# Designing a nanobody against an Rrf2 family regulator

The target was an Rrf2 family transcriptional regulator from Planctomycetota, possibly a single domain of it.

Target sequence: MLVSARVHYASIALAELARCQSNVAPVAVREITAKHDIPGPFLVQILQALRSAGWVQSIRGSQGGYRLIADPAELTLLEIADAIGCAETSCGKENGPDQKTLLERELQGTWDRASDAWRRVLGGITLAEIVERASADDGTMFYI

Starting nanobody, numbered sequentially like the target: EVQLVESGGGLVQAGGSLRLSCVASGIDSSMKQNAWYRQPPGNERDWVATIGKRRILYADSVKGRFTVSRDNAKNTLYLQMNSLEPEDTATYYCWDFRRRIWGQGTLVTVSS

Predicted complex (target, then binder):
């Protein structure tokens, strides 16, 4: 139900690339790991998955790194979770509905409602919104 | 269920222009975020351009020469290709990010 570490760090990586998308230069892996304290080998695996999802492009060379090739205003947190996370959507459903006890059906119904709410929330939030909110709040002091 | 069909490819002389189209059809075929890719003969498929709600992005190799656009009423994505070079020879593919589907491709050949 909760966001896995893999999905969490993938979202951070995409958000960092989105912040830099107006720049021509790619973002090096070390720029992301230094800023967000992400283990380097883990981030590399995550970036490979993001490349396979079609959201980032890798650039070779000493000036290389990664670039977001998707518009963050059209990329929801649900899409990231579905593409990157472990697919646990079928956990607890290995038995068919006709073979479940009444207790199991009631619990499954509750889990389904929770899952639906979780998916509605994440499906309504874009990567761009997260980046914009973080930029508006990042250490700026508001005086009353 | 949604299909993407590219058209407009063909043979063109270097320096020439060509306009590609990609039509989305089927139930709920609206376009939100789409890209053009190209696959040169014997090579991997390369990203060309992306169009979304707020951003249009181009690969460095085509910036200034190619323009992507979209007509949402017709569910059609366009790629205007100007100042074509022989290195632009490839099969061009339409990509839908949300549905993660490809079109069948349209071949562009640029002769020297």
């Amino acid at each position: 139900m909760l966001v896995s570490a893999r999905v969490h760090y993938a979202s951070i990586a995409l958000a960092e690339l989105a912040r830099c998308q107006s720049n021509v230069a790619p973002v090096a892996v070390r720029e992301i790991t230094a800023k967000h304290d992400i283990p380097g080998p883990f981030l590399v695996q995550i970036l490979q998955a993001l490349r396979s999802a079609g959201w980032v492009q890798s650039i070779r060379g000493s000036q290389g790194g990664y670039r977001l090739i998707a518009d963050p205003a059209e990329l929801t947190l649900l899409e990231i979770a579905d593409a990157i996370g472990c697919a646990e959507t079928s956990c607890g459903k290995e038995n068919g509905p006709d073979q479940k006890t009444l207790l199991e059906r009631e619990l499954q119904g509750t889990w389904d409602r929770a899952s639906d709410a979780w998916r509605r929330v994440l499906g309504g939030i874009t990567l761009a919104e997260i980046v914009e909110r973080a930029s508006a709040d990042d250490g700026t002091m508001f005086y009353i | 269920e949604v299909q993407l069909v590219e058209s407009g490819g063909g043979l063109v002389q270097a320096g020439g222009s060509l306009r590609l189209s990609c039509v989305a059809s089927g139930i709920d075929s609206s376009m939100k975020q789409n890209a053009w890719y190209r696959q040169p003969p014997g090579n991997e498929r390369d990203w060309v351009a992306t169009i979304g709600k707020r951003r249009i992005l181009y690969a460095d190799s085509v910036k200034g020469r190619f323009t992507v656009s979209r007509d949402n009423a017709k569910n059609t994505l366009y790629l205007q290709m100007n100042s074509l070079e022989p290195e632009d020879t490839a099969t061009y593919y339409c990509w839908d990010f949300r549905r993660r589907i490809w079109g069948q491709g349209t071949l562009v050949t640029v002769s020297s």

Every structure and binding effect below was computed, so each is a plausible estimate and none is a measurement.

## The CDR2 strand and CDR3

Trial 1 replaced the binder's threonine 50 with alanine and leucine 57 with asparagine, a large predicted loss for binding relative to the parent, the best design so far. Thr50 had hydrogen bonded to the backbone of the target's Ile69, and both residues had rested against that isoleucine, with Leu57 also reaching Gln21. The variant could not be placed reliably on the target. Losing a hydroxyl and a hydrophobic side chain probably weakened this patch.

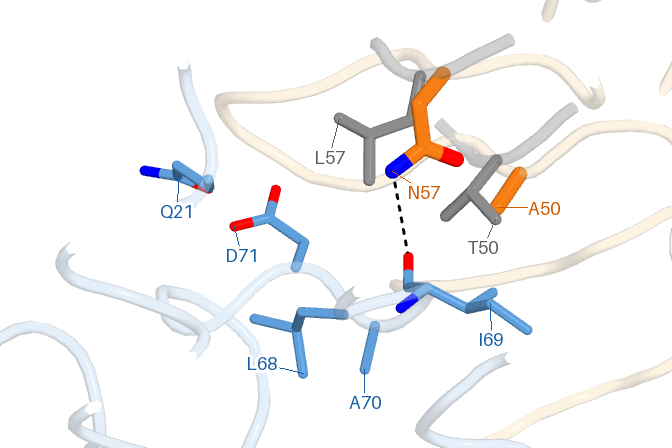
Leucine 57 to asparagine and threonine 50 to alanine near the target's Gln21 and Ile69, with old side chains gray, new ones orange and target residues blue. Here and below, any dashes link polar atoms that lie close in one sampled model; some don't hold up in repeat predictions, and the text doesn't count them.

In trial 2, changing phenylalanine 97 to tryptophan and arginine 100 to phenylalanine produced much looser predicted binding than the parent's. Phe97 had lain against the target's Trp55 and Ala70, while Arg100 had touched its Ala53 and hydrogen bonded to that residue's backbone. No dependable complex emerged. The larger indole may have crowded the site, and a phenyl ring could not supply arginine's hydrogen bond.

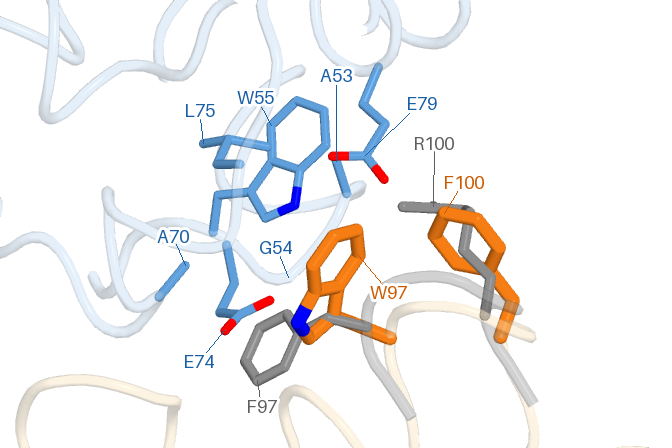
Phenylalanine 97 to tryptophan and arginine 100 to phenylalanine near the target's Ala53, Trp55 and Ala70.

## The CDR2 turn and its neighbors

Trial 3 changed arginine 54 to aspartate, and predicted affinity increased relative to the parent. Both residues touched the target's Ala73 and hydrogen bonded to its Asp71 through their own backbone. However, aspartate gave up a salt bridge with the target's Glu132 and brought a like charge near Asp71, so the contacts did not explain the gain. This variant became the parent.

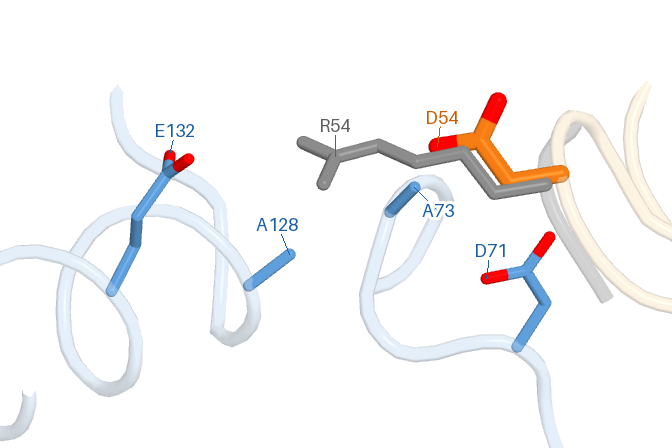
Arginine 54 to aspartate near the target's Asp71, Ala73 and Glu132.

Against that parent, trial 4's lysine 53 to arginine and arginine 55 to lysine were predicted to make a better binder. Position 53 still lay against the target's Ala73 and Glu74, position 55 still hydrogen bonded to its Gln21, and both kept their backbone bonds to Asp71. Lys55 merely lost a contact with the target's Pro72, leaving no evident cause for the improvement. Both replacements were carried forward.

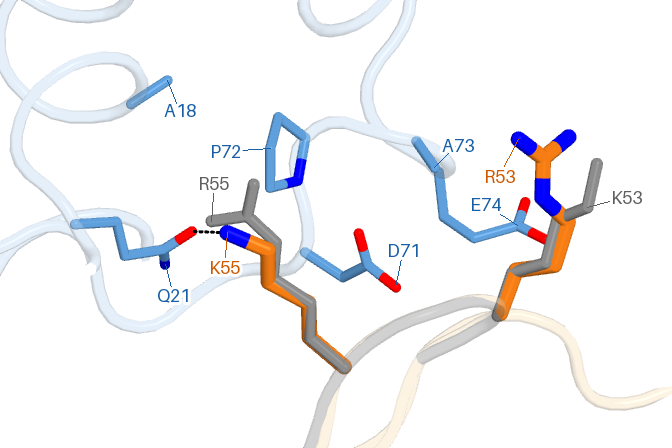
Arginine 55 to lysine and lysine 53 to arginine near the target's Gln21, Asp71 and Glu74.

Trial 5 combined threonine 50 to arginine, arginine 53 to isoleucine and aspartate 54 to glutamine, a large computed loss for binding. The position of the binder became uncertain. A long arginine may not have fitted where Thr50 met the target's Ile69 backbone, and isoleucine removed a positive charge beside the target's Glu74. The individual effects could not be separated.

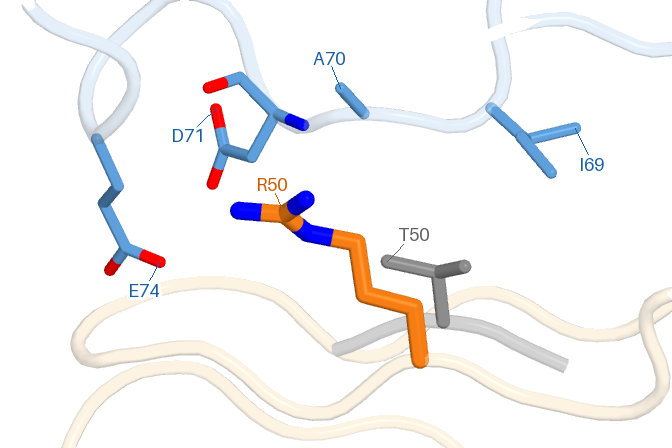
Threonine 50 to arginine near the target's Ile69 and Ala70.

## The contacts around the target's Ala70

In trial 6, leucine 57 to valine with phenylalanine 97 to glutamate produced far looser modelled binding than the parent's. The shorter Val57 still touched the target's Ile69 but no longer reached Gln21 or Ala70. Glu97 hydrogen bonded to the target's Trp55, yet also lost Ala70. Elsewhere, the binder's Thr50 lost its bond to Ile69 and Arg100 eased away from Ala53, while Lys55 and Tyr58 gained hydrogen bonds to the target's Leu68 and Arg67. The new polar contacts apparently could not make up for these losses.

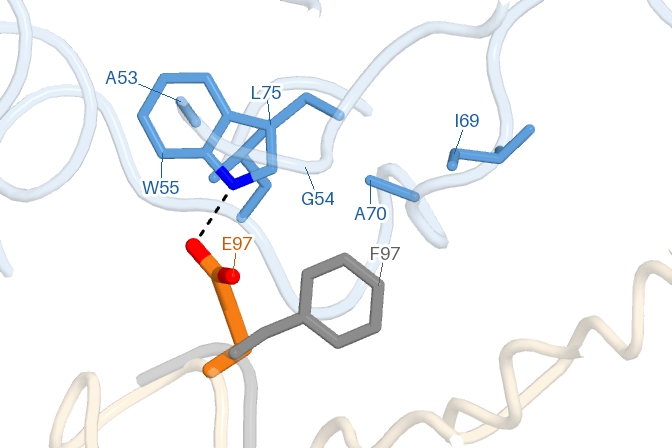
Phenylalanine 97 to glutamate near the target's Trp55 and Ala70.

Trial 7 changed lysine 55 to tyrosine and arginine 98 to threonine, and predicted affinity fell sharply below the parent's. No reliable binding arrangement was found. Lys55 had lain along the target's Asp71 and bonded to Gln21, whereas Arg98 had only grazed the target's Glu79. That made position 55 the likelier cause, although both replacements removed positive charge near acidic residues.

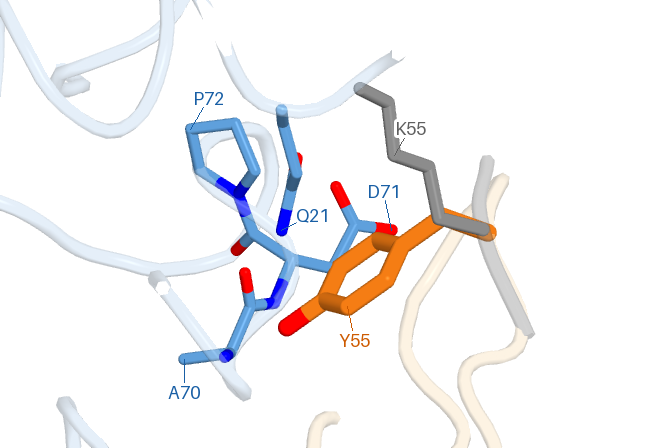
Lysine 55 to tyrosine, laid onto the parent's pose, near the target's Gln21 and Asp71.

Against the parent, trial 8's glutamine 33 to methionine, arginine 53 to aspartate and arginine 100 to valine were predicted to leave a much poorer binder. The variant had no well-defined placement. Gln33 had hydrogen bonded to the backbone of the target's Asp71 and Glu74, a role methionine could not readily fill. Aspartate put a negative charge where Arg53 had met Glu74, and valine offered no side-chain donor for the target's Ala53. Any of these could have contributed.

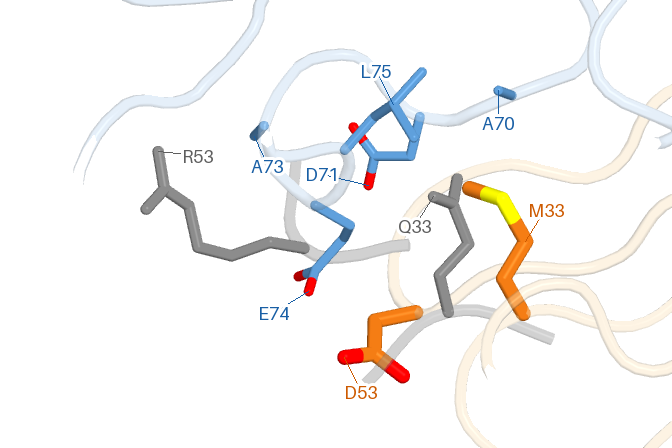
Glutamine 33 to methionine and arginine 53 to aspartate near the target's Asp71 and Glu74.

## The CDR2 turn and the CDR3 arginines

Trial 9, glycine 52 to alanine with arginine 100 to lysine, was a large predicted loss for binding. The complex could not be modelled with confidence. Gly52 had only brushed the target's Asp71 and Glu74, but glycine permits backbone angles that may have shaped the adjoining turn. Lysine kept the charge at position 100 while lacking the flat guanidinium group that arginine could present to the target's Ala53.

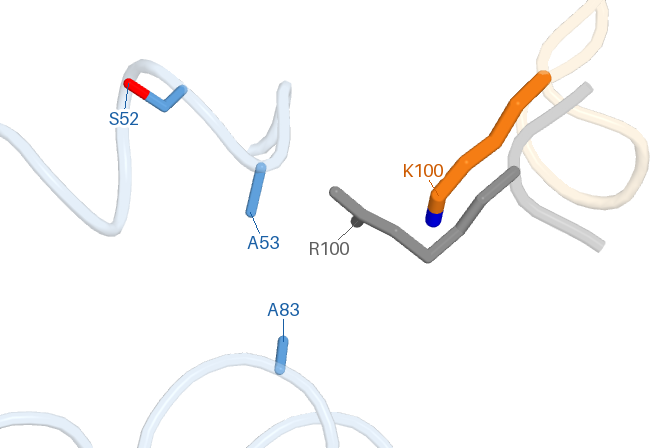
Arginine 100 to lysine near the target's Ser52 and Ala53.

In trial 10, arginine 53 to lysine, lysine 55 to arginine and arginine 98 to lysine produced predicted binding about equivalent to the parent's. Lys98 formed salt bridges with the target's Glu74 and Glu79 and hydrogen bonded to the Glu74 backbone. Meanwhile Lys53 lost touch with the target's Ala73, and the binder's Trp47 with the target's Gln57. Because the first two replacements reversed trial 4, their cost may have cancelled a benefit at position 98. The parent was retained.

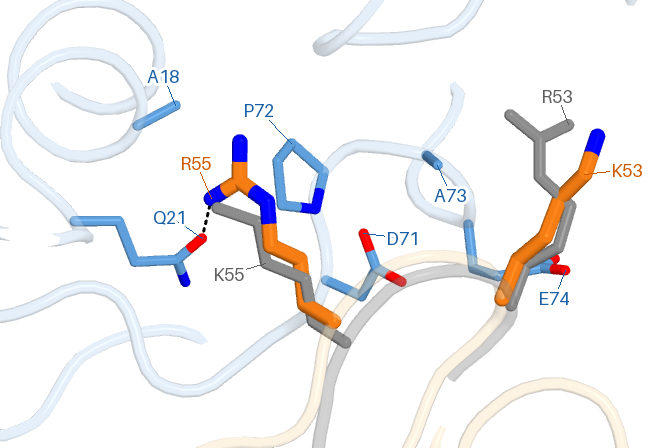
Lysine 55 to arginine and arginine 53 to lysine near the target's Gln21, Asp71 and Glu74.

Trial 11 changed glycine 52 to proline and arginine 100 to glutamine, and computed affinity decreased greatly. The binder found no convincing position on the target. Proline may have distorted the turn facing the target's Asp71, while glutamine removed the charge beside its Ala53. As in trial 9, the two positions had changed together, so neither could take the blame alone.

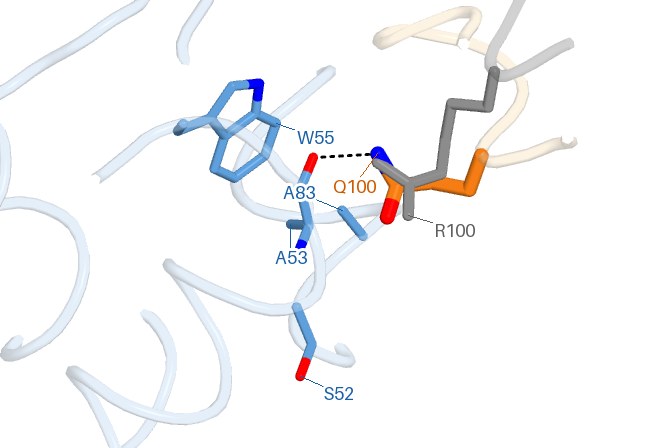
Arginine 100 to glutamine near the target's Ala53 and Trp55.

Against the parent, trial 12's single replacement, lysine 55 to tyrosine, was predicted to leave a far poorer binder. Again no trustworthy complex formed, showing that this change sufficed to account for trial 7. A rigid, uncharged ring presumably suited the space by the target's Asp71 and Gln21 less well than a flexible lysine or arginine.

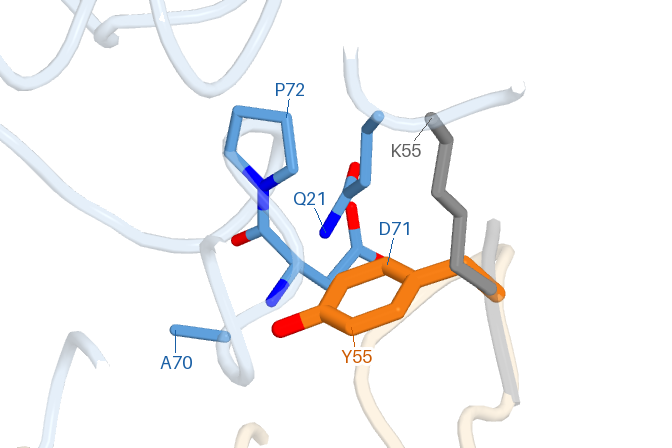
Lysine 55 to tyrosine alone, laid onto the parent's pose, near the target's Gln21, Asp71 and Pro72.

## The surfaces facing the target's Ile69 and Glu74

Trial 13 combined serine 30 to asparagine, leucine 57 to isoleucine and arginine 98 to histidine, a predicted gain for binding. Position 30 made no lasting contact before or after. Ile57 let go of the target's Gln21 but still covered Ile69 and Ala70. His98 settled against the target's Glu74 and hydrogen bonded to both it and Glu79, which arginine had scarcely reached. These bonds offered a plausible explanation, though histidine was never tested alone. All three replacements entered the parent.

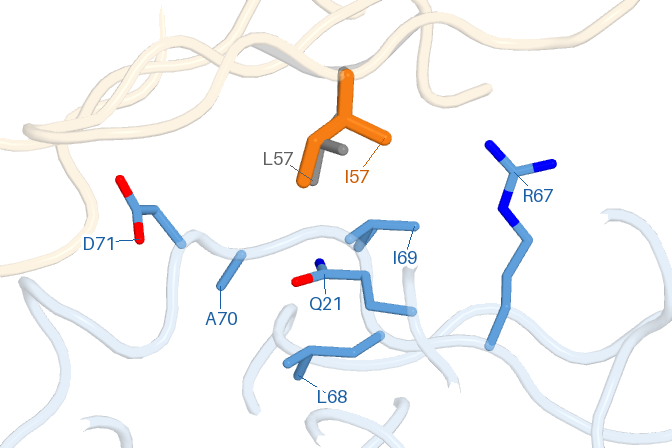
Leucine 57 to isoleucine near the target's Gln21, Ile69 and Ala70.

In trial 14, isoleucine 57 to phenylalanine with arginine 100 to leucine produced much looser predicted binding than the new parent's. Phe57 spread farther, adding the target's Gln21 and Asp71, but Leu100 made no stable contact. The binder's Asp60 also lost its salt bridge to the target's Arg67, His98 its bond to Glu74, and Arg53 its contact with Ala73. Broader coverage at one position apparently did not offset these scattered losses.

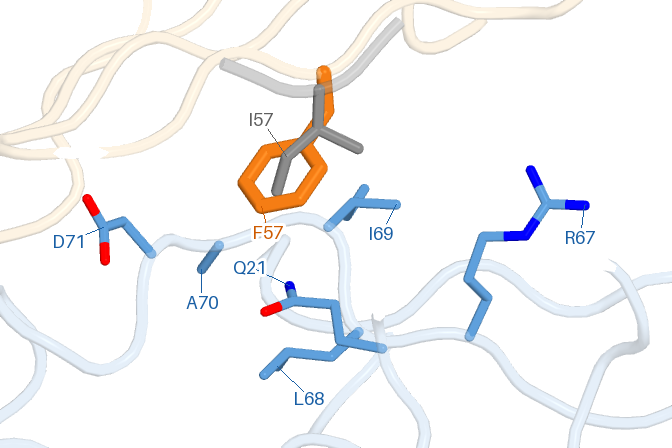
Isoleucine 57 to phenylalanine near the target's Gln21, Ile69 and Asp71.

Trial 15 changed arginine 53 to lysine, aspartate 54 to histidine and arginine 100 to glutamine, and predicted affinity decreased relative to the parent. Lys53 and Gln100 preserved their predecessors' contacts, including the hydrogen bond to the target's Ala53. His54 removed the like charge near the target's Asp71 and touched Ala73. The binder's Phe97 gained contact with the target's Gly54, but Trp47 left Gln57 and His98 lost its bond to Glu74. Those last losses may have mattered, since the replaced residues showed no obvious defect.

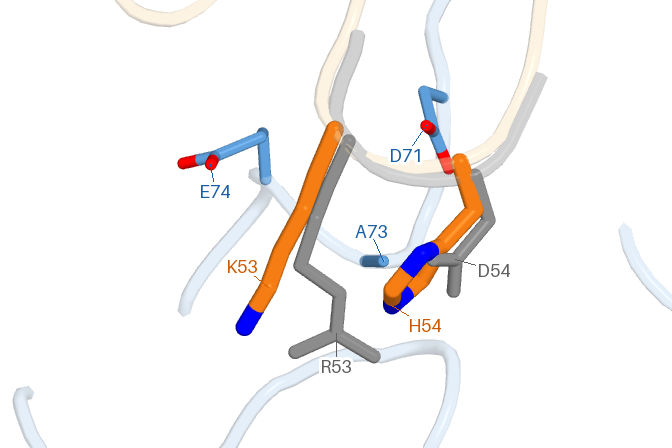
Arginine 53 to lysine and aspartate 54 to histidine near the target's Asp71, Ala73 and Glu74.

Against the parent, trial 16's arginine 53 to glutamine and arginine 100 to histidine were predicted to leave a much poorer binder. Gln53 kept its backbone bond to the target's Asp71 and still touched Glu74, but Ala73 was now contacted by the binder's Asp54 instead. His100 had no steady hold on the target, and His98 again lost its bond to Glu74. The loosening of CDR3 probably contributed.

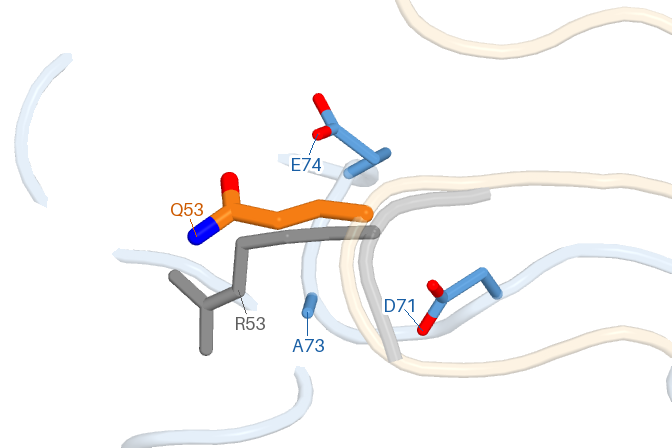
Arginine 53 to glutamine near the target's Asp71, Ala73 and Glu74.

Trial 17 combined lysine 32 to threonine, aspartate 54 to glutamate and lysine 55 to serine, a predicted loss for binding. Thr32 hydrogen bonded to the target's Glu74, which lysine had only skimmed, and the binder's Arg53 gained a salt bridge there. Glu54 touched the target's Ala73 as Arg53 left it. Ser55 bonded to the target's Asp71 but lost Gln21, and Ile57 withdrew from Ala70. The added polar bonds may not have repaid the loss of lysine's reach and charge.

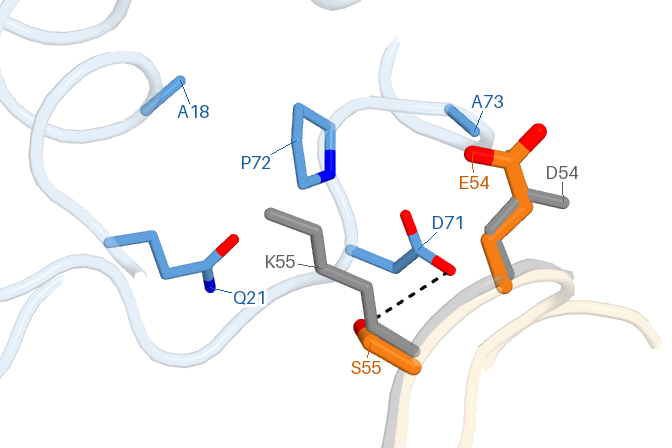
Lysine 55 to serine and aspartate 54 to glutamate near the target's Gln21, Asp71 and Ala73.

## What the target favored

The best design was that of trial 13, carrying Asn30, Arg53, Asp54, Lys55, Ile57 and His98. It had a confidently modelled interface and was predicted to bind far better than the starting nanobody.

Final sequence: EVQLVESGGGLVQAGGSLRLSCVASGIDSNMKQNAWYRQPPGNERDWVATIGRDKIIYADSVKGRFTVSRDNAKNTLYLQMNSLEPEDTATYYCWDFHRRIWGQGTLVTVSS

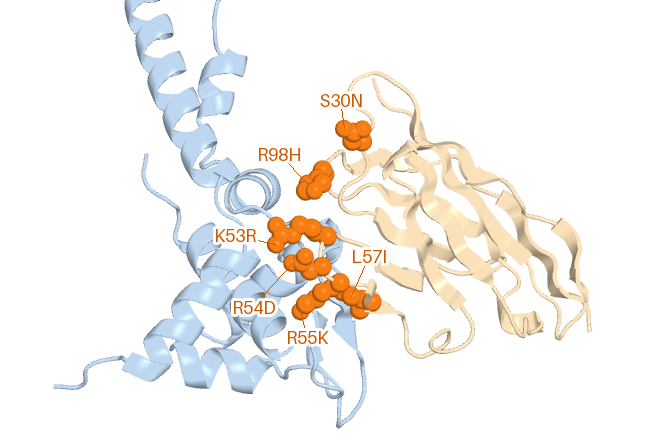
The final complex, with the target pale blue, the binder pale orange and side chains differing from the start shown as orange spheres.

The predictions favored a binder that gripped the target from Arg67 to Glu74. The backbone of binder residues 53 to 55 converged on Asp71, best with arginine, aspartate and lysine in that order, preceded by Gly52. The binder's Gln33 and Thr50 supplied hydrogen bonds to the target's backbone, while Tyr58 and Asp60 held the target's Arg67.

Hydrophobic contact came from the binder's Trp47 and a leucine or isoleucine at 57 against the target's Ile69, and from Phe97 against its Trp55 and Ala70. Binder position 98 appeared to suit a hydrogen-bond donor facing Glu74 and Glu79. Arginine was favored at 100 beside the target's Ala53, since every variant lacking it fared worse, although each carried other changes.

The clearest replacement to avoid was tyrosine at binder position 55. Grouped replacements also argued against altering Gln33, Thr50, Gly52 or Phe97, or removing the positive charge at 53. Extra salt bridges and hydrogen bonds did not reliably improve predicted binding when existing contacts were given up.